# Fitting a helical minibinder to a PilT domain protein

This site on a bacterial PilT domain protein posed a mixed chemical problem. Hydrophobic side chains on its helices lay among acidic residues and exposed backbone groups, so a binder had to cover nonpolar surface while replacing the hydrogen bonds that the polar groups would otherwise make with water.

Target sequence: MRYLLDTHALLWWLNDHPDLSSAARELIIDEKNDIYVSAASAWEIATKHKKGKLPTAISVLPNFSEVVQENGFADLPITSAHMVRSVLLPGIHQDPFDRILAAQAIIEDMALISIDEKMAPLGVITRW

Starting binder, 79 residues: MLKRLKGQGRVMIRSLEAMLERKIPSKKYRKAYDKLIDAFKKELDEAVEKGEVDKIFDIFKRLREAIENAPTEEELENQ

Predicted structure:
Amino acid sequence: MRYLLDTHALLWWLNDHPDLSSAARELIIDEKNDIYVSAASAWEIATKHKKGKLPTAISVLPNFSEVVQENGFADLPITSAHMVRSVLLPGIHQDPFDRILAAQAIIEDMALISIDEKMAPLGVITRW
Amino acid sequence: MLKRLKGQGRVMIRSLEAMLERKIPSKKYRKAYDKLIDAFKKELDEAVEKGEVDKIFDIFKRLREAIENAPTEEELENQ
Repeated sequence: MRYLLDTHALLWWLNDHPDLSSAARELIIDEKNDIYVSAASAWEIATKHKKGKLPTAISVLPNFSEVVQENGFADLPITSAHMVRSVLLPGIHQDPFDRILAAQAIIEDMALISIDEKMAPLGVITRW
Repeated sequence: MLKRLKGQGRVMIRSLEAMLERKIPSKKYRKAYDKLIDAFKKELDEAVEKGEVDKIFDIFKRLREAIENAPTEEELENQ
């Protein structure tokens, strides 16, 4: 099964955080699943760290691609199709990083590992 | 499973190292926390090589505790 991590799920996995649900953890730990990490998550983490909101992100930002590979995840680049779709998705008031992730999950036929109930109305399949 | 757990543990060790460098900047404590970081790296690598999943989870618990309870330099000087 192909899964895209939302940014919180990624950070909670990387830090073994108890807020990551047991179901999400089981999906991520199972090496039969293909786990993807978006460039949008890299950008979101870097942006929040620069604003002082994620001080622990210093452990991952210098070598983000290597962190992704060490965990057996695949990088998911952002295409122009992803960006256009993210704007055209229904609804307003969604975080732009979340809209990009939803668009990528839809276009790439991935389920999104996310706790955020607001993602499913965008038309993406979520798991938590 | 072991690849995903190894990657998770490596990130946690880097997180601990970054926090210790932030909280304890003085060189006089460097050797003590460098030894701590090296011990975690060695334990993780050995547990992964031997496939000892229960030991990996124990390492994660100890890493979480170390991250949550890392002393400041001021606290160390008051001992």

All structures and outcomes here were computed predictions, not measurements, and real binding may differ.

At the start, the binder's first helix supplied most of the interface. Its Arg4 lay against target Trp13, Ile29, Glu31 and Phe73 and hydrogen-bonded to nearby backbone, while its Arg14 paired with target Glu70. Below, target residues are always labelled as such, and all others belong to the binder. Each mutant was built on, and compared with, the current lead, meaning the best design so far.

## 1. Phe57 to Arg

Changing Phe57 to Arg in the third helix improved predicted binding. Phenylalanine had made no lasting contact, whereas arginine formed a salt bridge with target Asp16, taking over from Arg64. That pairing apparently outweighed repulsion from nearby target Arg25, and the mutant became the current lead.

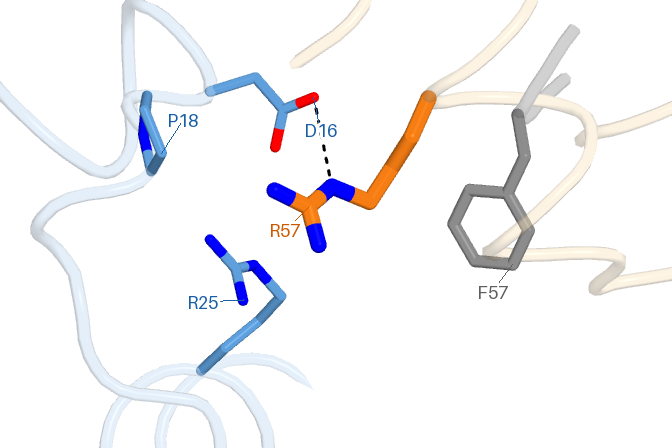
Phe57 to Arg, with the old side chain gray, the new one orange, and target Asp16, Pro18 and Arg25 blue. Throughout, dashed lines are the polar contacts of just the one model drawn; the description keeps to bonds found in a majority of the models.

## 2. Lys3 to Leu, Arg4 to Tyr, Leu5 to Gly, Arg57 to His

This mutant ranked far lower, and the model could not place it reliably. Tyrosine probably could not reproduce Arg4's hydrogen bonds to the target backbone, and glycine removed the side chain that had covered target Ile29. No single mutation could be blamed.

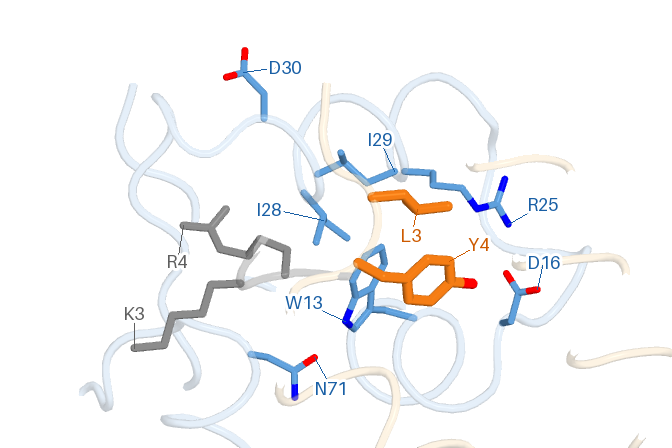
Arg4 to Tyr and Lys3 to Leu, overlaid on the earlier pose, near target Trp13, Ile29 and Asn71.

## 3. Ala32 to Glu

Predicted binding was essentially unchanged by Ala32 to Glu. Neither side chain engaged the target from this second-helix position, and the current lead stayed.

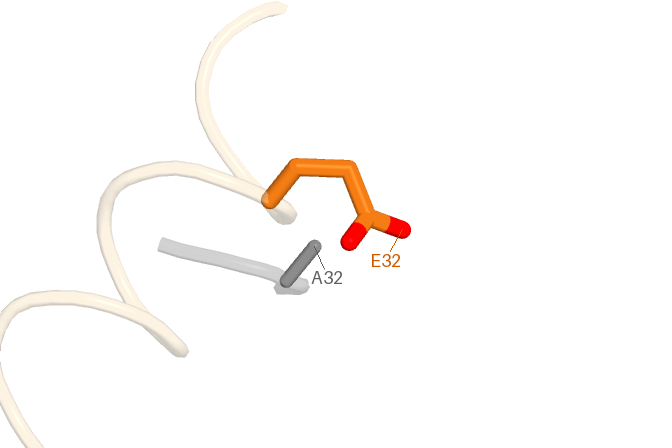
Ala32 to Glu, with no target residue close enough to show.

## 4. Met1 to Gln, Gln8 to Met, Arg57 to Asp, Arg64 to His

These mutations made the design far less likely to bind, by the model, and left its pose uncertain. Gln8 had hydrogen-bonded to the backbone of target Trp13, a role ill suited to methionine. Aspartate at 57 may also have repelled target Asp16.

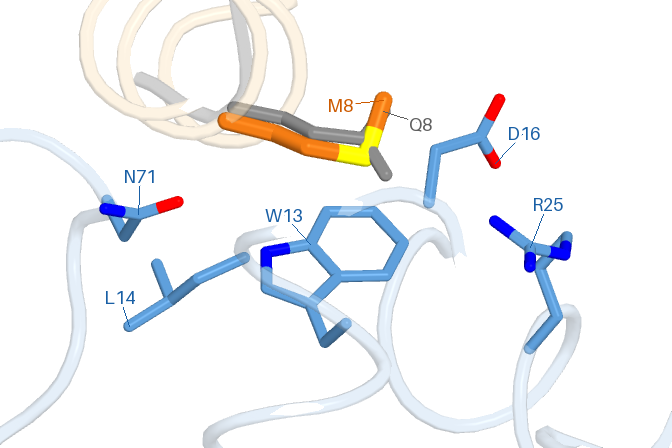
Gln8 to Met beside target Trp13, Leu14 and Asn71.

## 5. Ala18 to Asp

With Ala18 to Asp, the design ranked about the same. The new first-helix carboxylate only grazed target Ser59, and it was not kept.

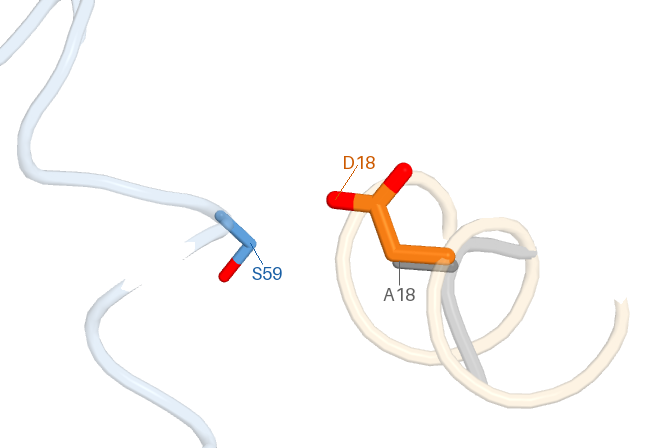
Ala18 to Asp near target Ser59.

## 6. Lys3 to Asn, Leu5 to Arg, Gly7 to Ala, Arg57 to Phe

The combination was far inferior by the score, with no dependable pose. It removed the charge that had paired with target Asp16 and put one where Leu5 had met target Ile29. Alanine may also have crowded target Glu70 and Asn71, which Gly7 had just brushed.

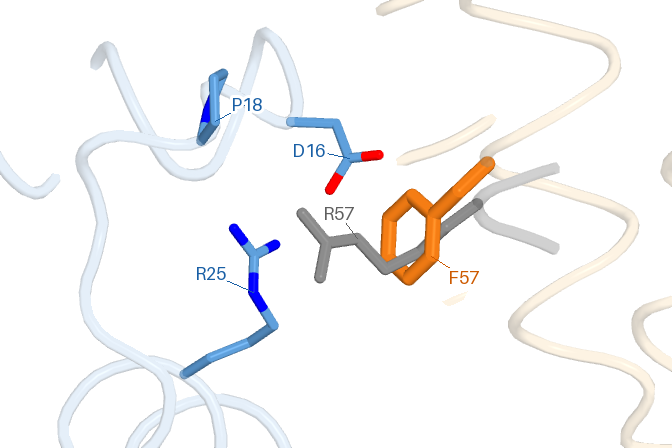
Arg57 to Phe near target Asp16, Pro18 and Arg25.

## 7. Val11 to Phe, Arg64 to Tyr

Together, these mutations reduced predicted binding. Phe11, in the first helix, kept valine's contacts with target Leu14 and Val67 and added target Ser59 and Val60. However, Tyr64 lost arginine's hydrogen bond to the backbone of target Asn15, and Phe60 left target Asp16. Those third-helix losses seemed to outweigh the added packing.

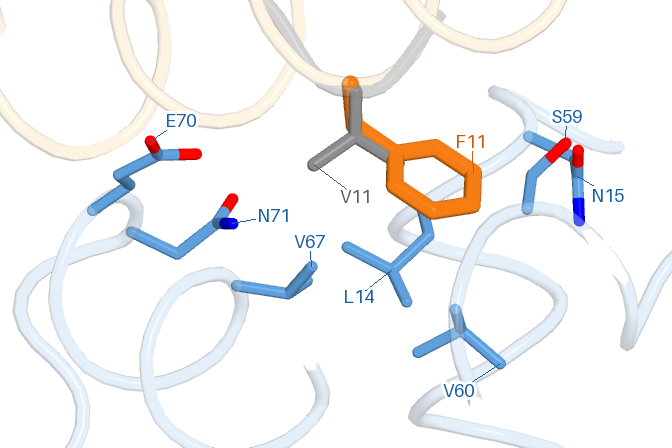
Val11 to Phe among target Leu14, Ser59, Val60 and Val67.

## 8. Val11 to Phe, Ala32 to Glu

This pair ranked higher, and both mutations entered the current lead. The ring again spanned target Leu14, Ser59, Val60 and Val67, now with Arg64 intact. Because Glu32 made no steady contact and had been neutral alone, fuller coverage of this largely nonpolar patch was the likely cause.

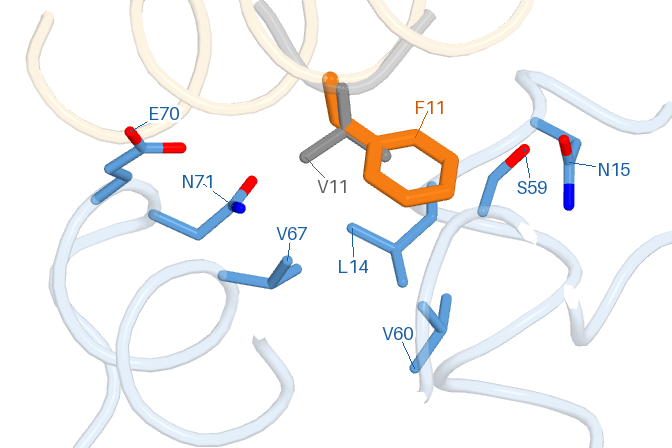
Val11 to Phe facing target Leu14, Ser59, Val60 and Val67.

## 9. Ile24 to Val, Arg64 to Tyr

Predicted binding fell sharply with this pair. Loop position 24 stayed out of the interface, while the bond to target Asn15 vanished again. Phe60 also came off target Asp16, and Val53 off target Ile29. Tyr64 was the likelier cause, although it was never tried alone.

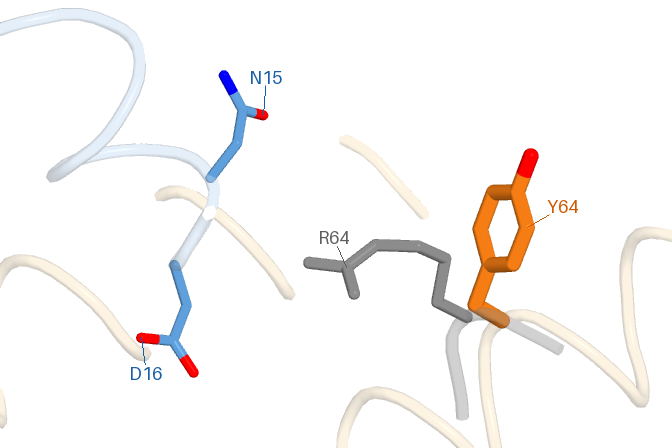
Arg64 to Tyr beside target Asn15 and Asp16.

## 10. Met19 to Glu, Phe60 to Ala

The double mutant was about equal by the score and was not adopted. Ala60 still touched target Asp16, and position 19 had no regular partner before or after. Gln8 and Arg64 gained contacts around target Asp16, perhaps offsetting those that Arg4 lost.

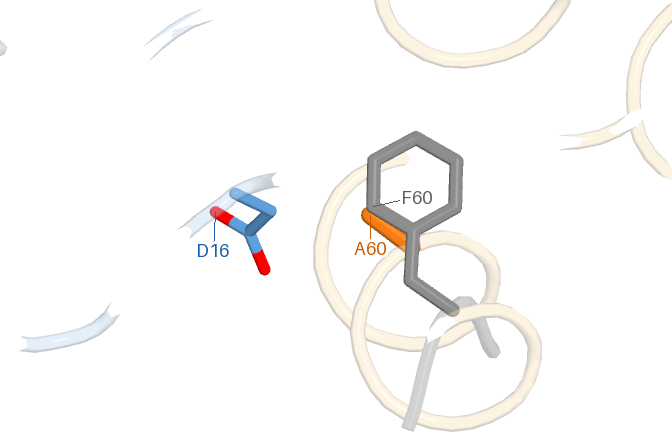
Phe60 to Ala next to target Asp16.

## 11. Phe60 to Ala

Alone, Phe60 to Ala ranked far lower. Here alanine failed to reach target Asp16, Val53 left target Ile29, and Arg4 lost its bond to the backbone of target Asn71. The ring may have helped seat the third helix. The contacts did not explain how Glu19 had made its removal tolerable.

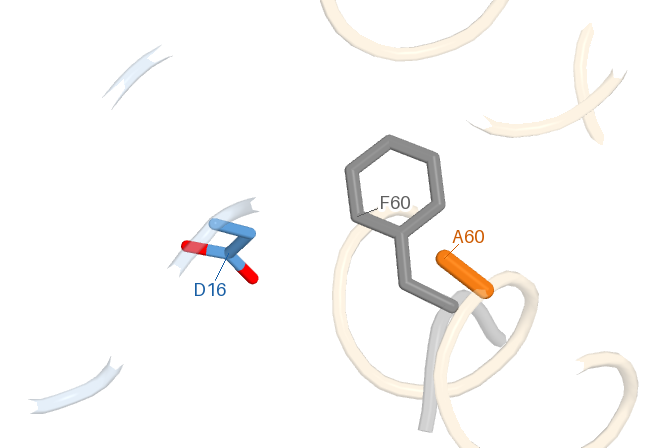
Phe60 to Ala, shown with target Asp16.

## 12. Leu2 to Arg, Arg4 to Leu, Arg14 to His, Arg57 to Asn

By the model, this mutant was far less likely to bind, and it had no convincing placement. Leucine offered no side-chain hydrogen bonds at position 4, and the arginines paired with target Glu70 and Asp16 were both gone. Any of these losses could have contributed.

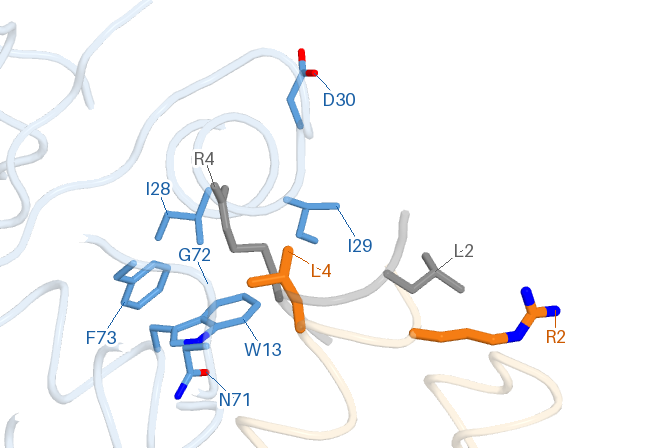
Arg4 to Leu and Leu2 to Arg near target Trp13, Ile29 and Phe73.

## 13. Phe11 to Val, Ser15 to Asn, Phe40 to Leu, Arg57 to Phe

These mutations greatly reduced predicted binding. Val11 reached only target Leu14, Phe57 disengaged, and position 40 stayed outside the interface. Asn15 added contacts with target Asn15 and Thr56, and Arg64 resumed its salt bridge with target Asp16, but these gains apparently could not compensate.

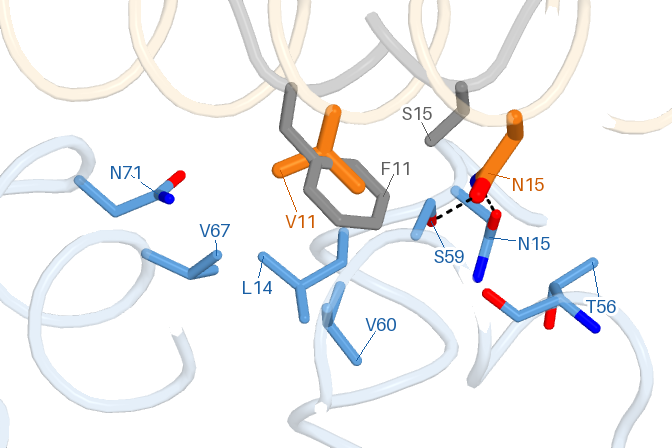
Phe11 to Val and Ser15 to Asn near target Leu14, Asn15, Thr56 and Ser59.

## 14. Ala18 to Asp

Repeated with Phe11 and Glu32 present, Ala18 to Asp left the ranking about level. Aspartate again made only glancing contact with target Ser59, and the current lead stood.

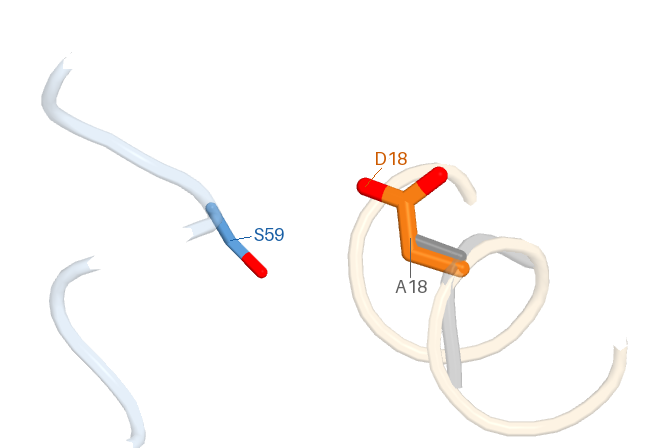
Ala18 to Asp beside target Ser59.

## 15. Gln8 to Ser, Arg10 to Tyr, Arg14 to Lys, Arg57 to His

This set was far inferior by the score and could not be positioned with confidence. Serine was probably too short to replace Gln8 against target Trp13. Both arginines near target Glu70 changed too, and mostly neutral histidine would pair poorly with target Asp16, so the causes were inseparable.

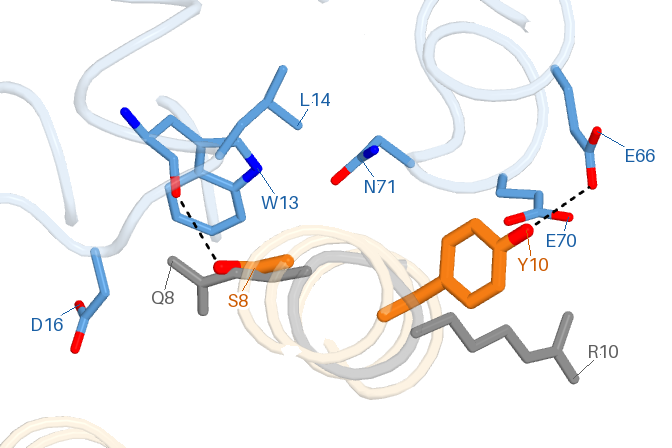
Gln8 to Ser and Arg10 to Tyr near target Trp13, Glu70 and Asn71.

## 16. Glu17 to Gln, Ala18 to Asp, Gly51 to Glu, Ala66 to Glu

The model judged this mutant more likely to bind, and all four mutations joined the current lead. Asp18, neutral alone, merely skimmed target Ser59, the others made no persistent contact, and Val53 slipped off target Ile29. The contacts did not account for the gain.

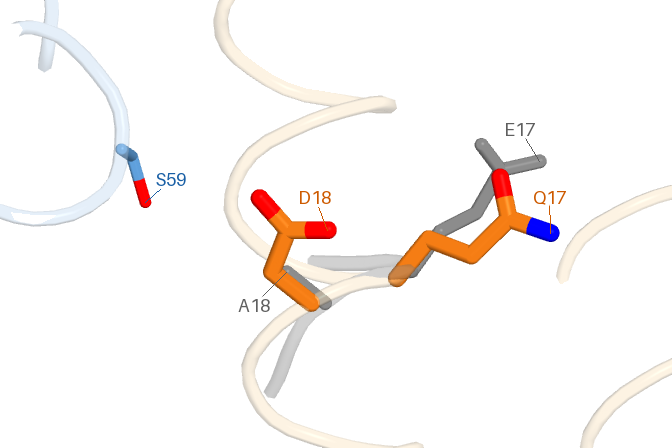
Ala18 to Asp and Glu17 to Gln near target Ser59.

## 17. Lys3 to Gln, Arg57 to His

This pair ranked far lower. Gln3 preserved lysine's backbone hydrogen bond to target Glu31 and its contact with target Gly72. His57 lost the salt bridge and hardly reached target Asp16, making it the more plausible cause. Arg4 and Ser15 also lost contacts.

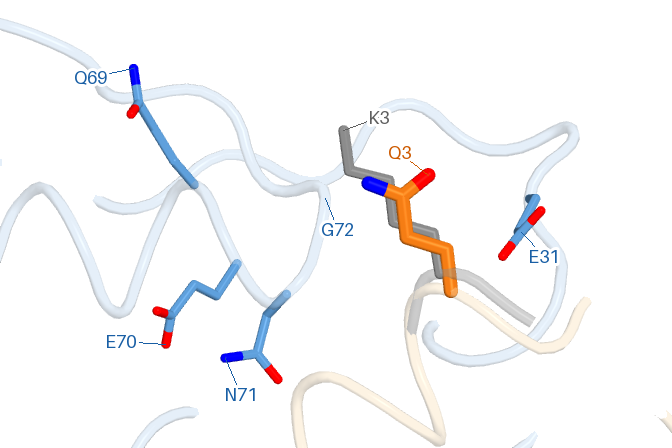
Lys3 to Gln near target Glu31 and Gly72.

## 18. Phe11 to Val

Reverting Phe11 to Val reduced predicted binding. Valine held target Leu14 and Val67 but missed target Ser59 and Val60, and Ser15 lost its hydrogen bond to target Ser59. This single mutation supported the inference that the patch suited a larger side chain.

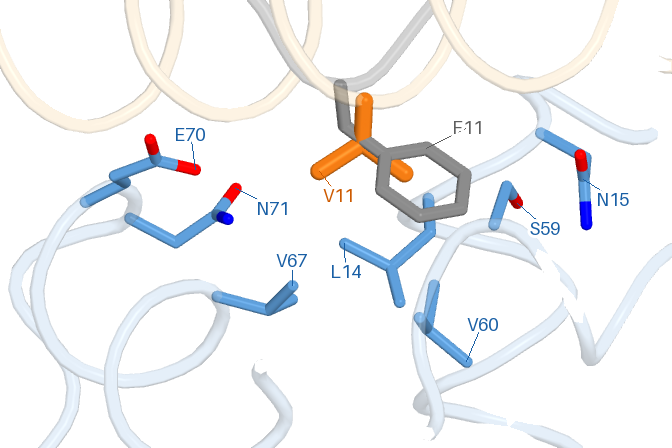
Phe11 to Val among target Leu14, Ser59, Val60 and Val67.

## The final design and what the predictions favored

Mutant 16 was the best overall, ranking far higher than the start with a confidently predicted interface. It carried Val11 to Phe, Glu17 to Gln, Ala18 to Asp, Ala32 to Glu, Gly51 to Glu, Phe57 to Arg and Ala66 to Glu.

Final sequence: MLKRLKGQGRFMIRSLQDMLERKIPSKKYRKEYDKLIDAFKKELDEAVEKEEVDKIRDIFKRLREEIENAPTEEELENQ

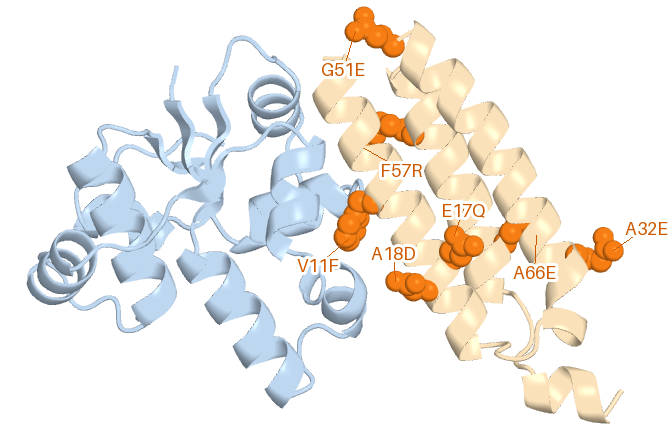
The final complex, with the target pale blue, the binder pale orange and the mutated side chains as orange spheres.

On the first helix, the predictions favored a large aromatic side chain at 11, covering target Leu14, Val60 and Val67. Every lead also kept Arg4 and Gln8 for hydrogen bonds to the target backbone, nonpolar Leu5 against target Ile29, and Arg14 opposite target Glu70, although these were only ever changed in groups.

On the third helix, the predictions favored arginine at 57 to pair with target Asp16, probably supported by a bulky Phe60 and by Arg64 bonding to the backbone of target Asn15. Acidic residues were tolerated at 18, 32, 51 and 66, at or beyond the edge of the interface. The changes to avoid, by the model, were shrinking Phe11, trimming Phe60 on its own, placing tyrosine at 64, and putting a neutral or acidic residue at 57.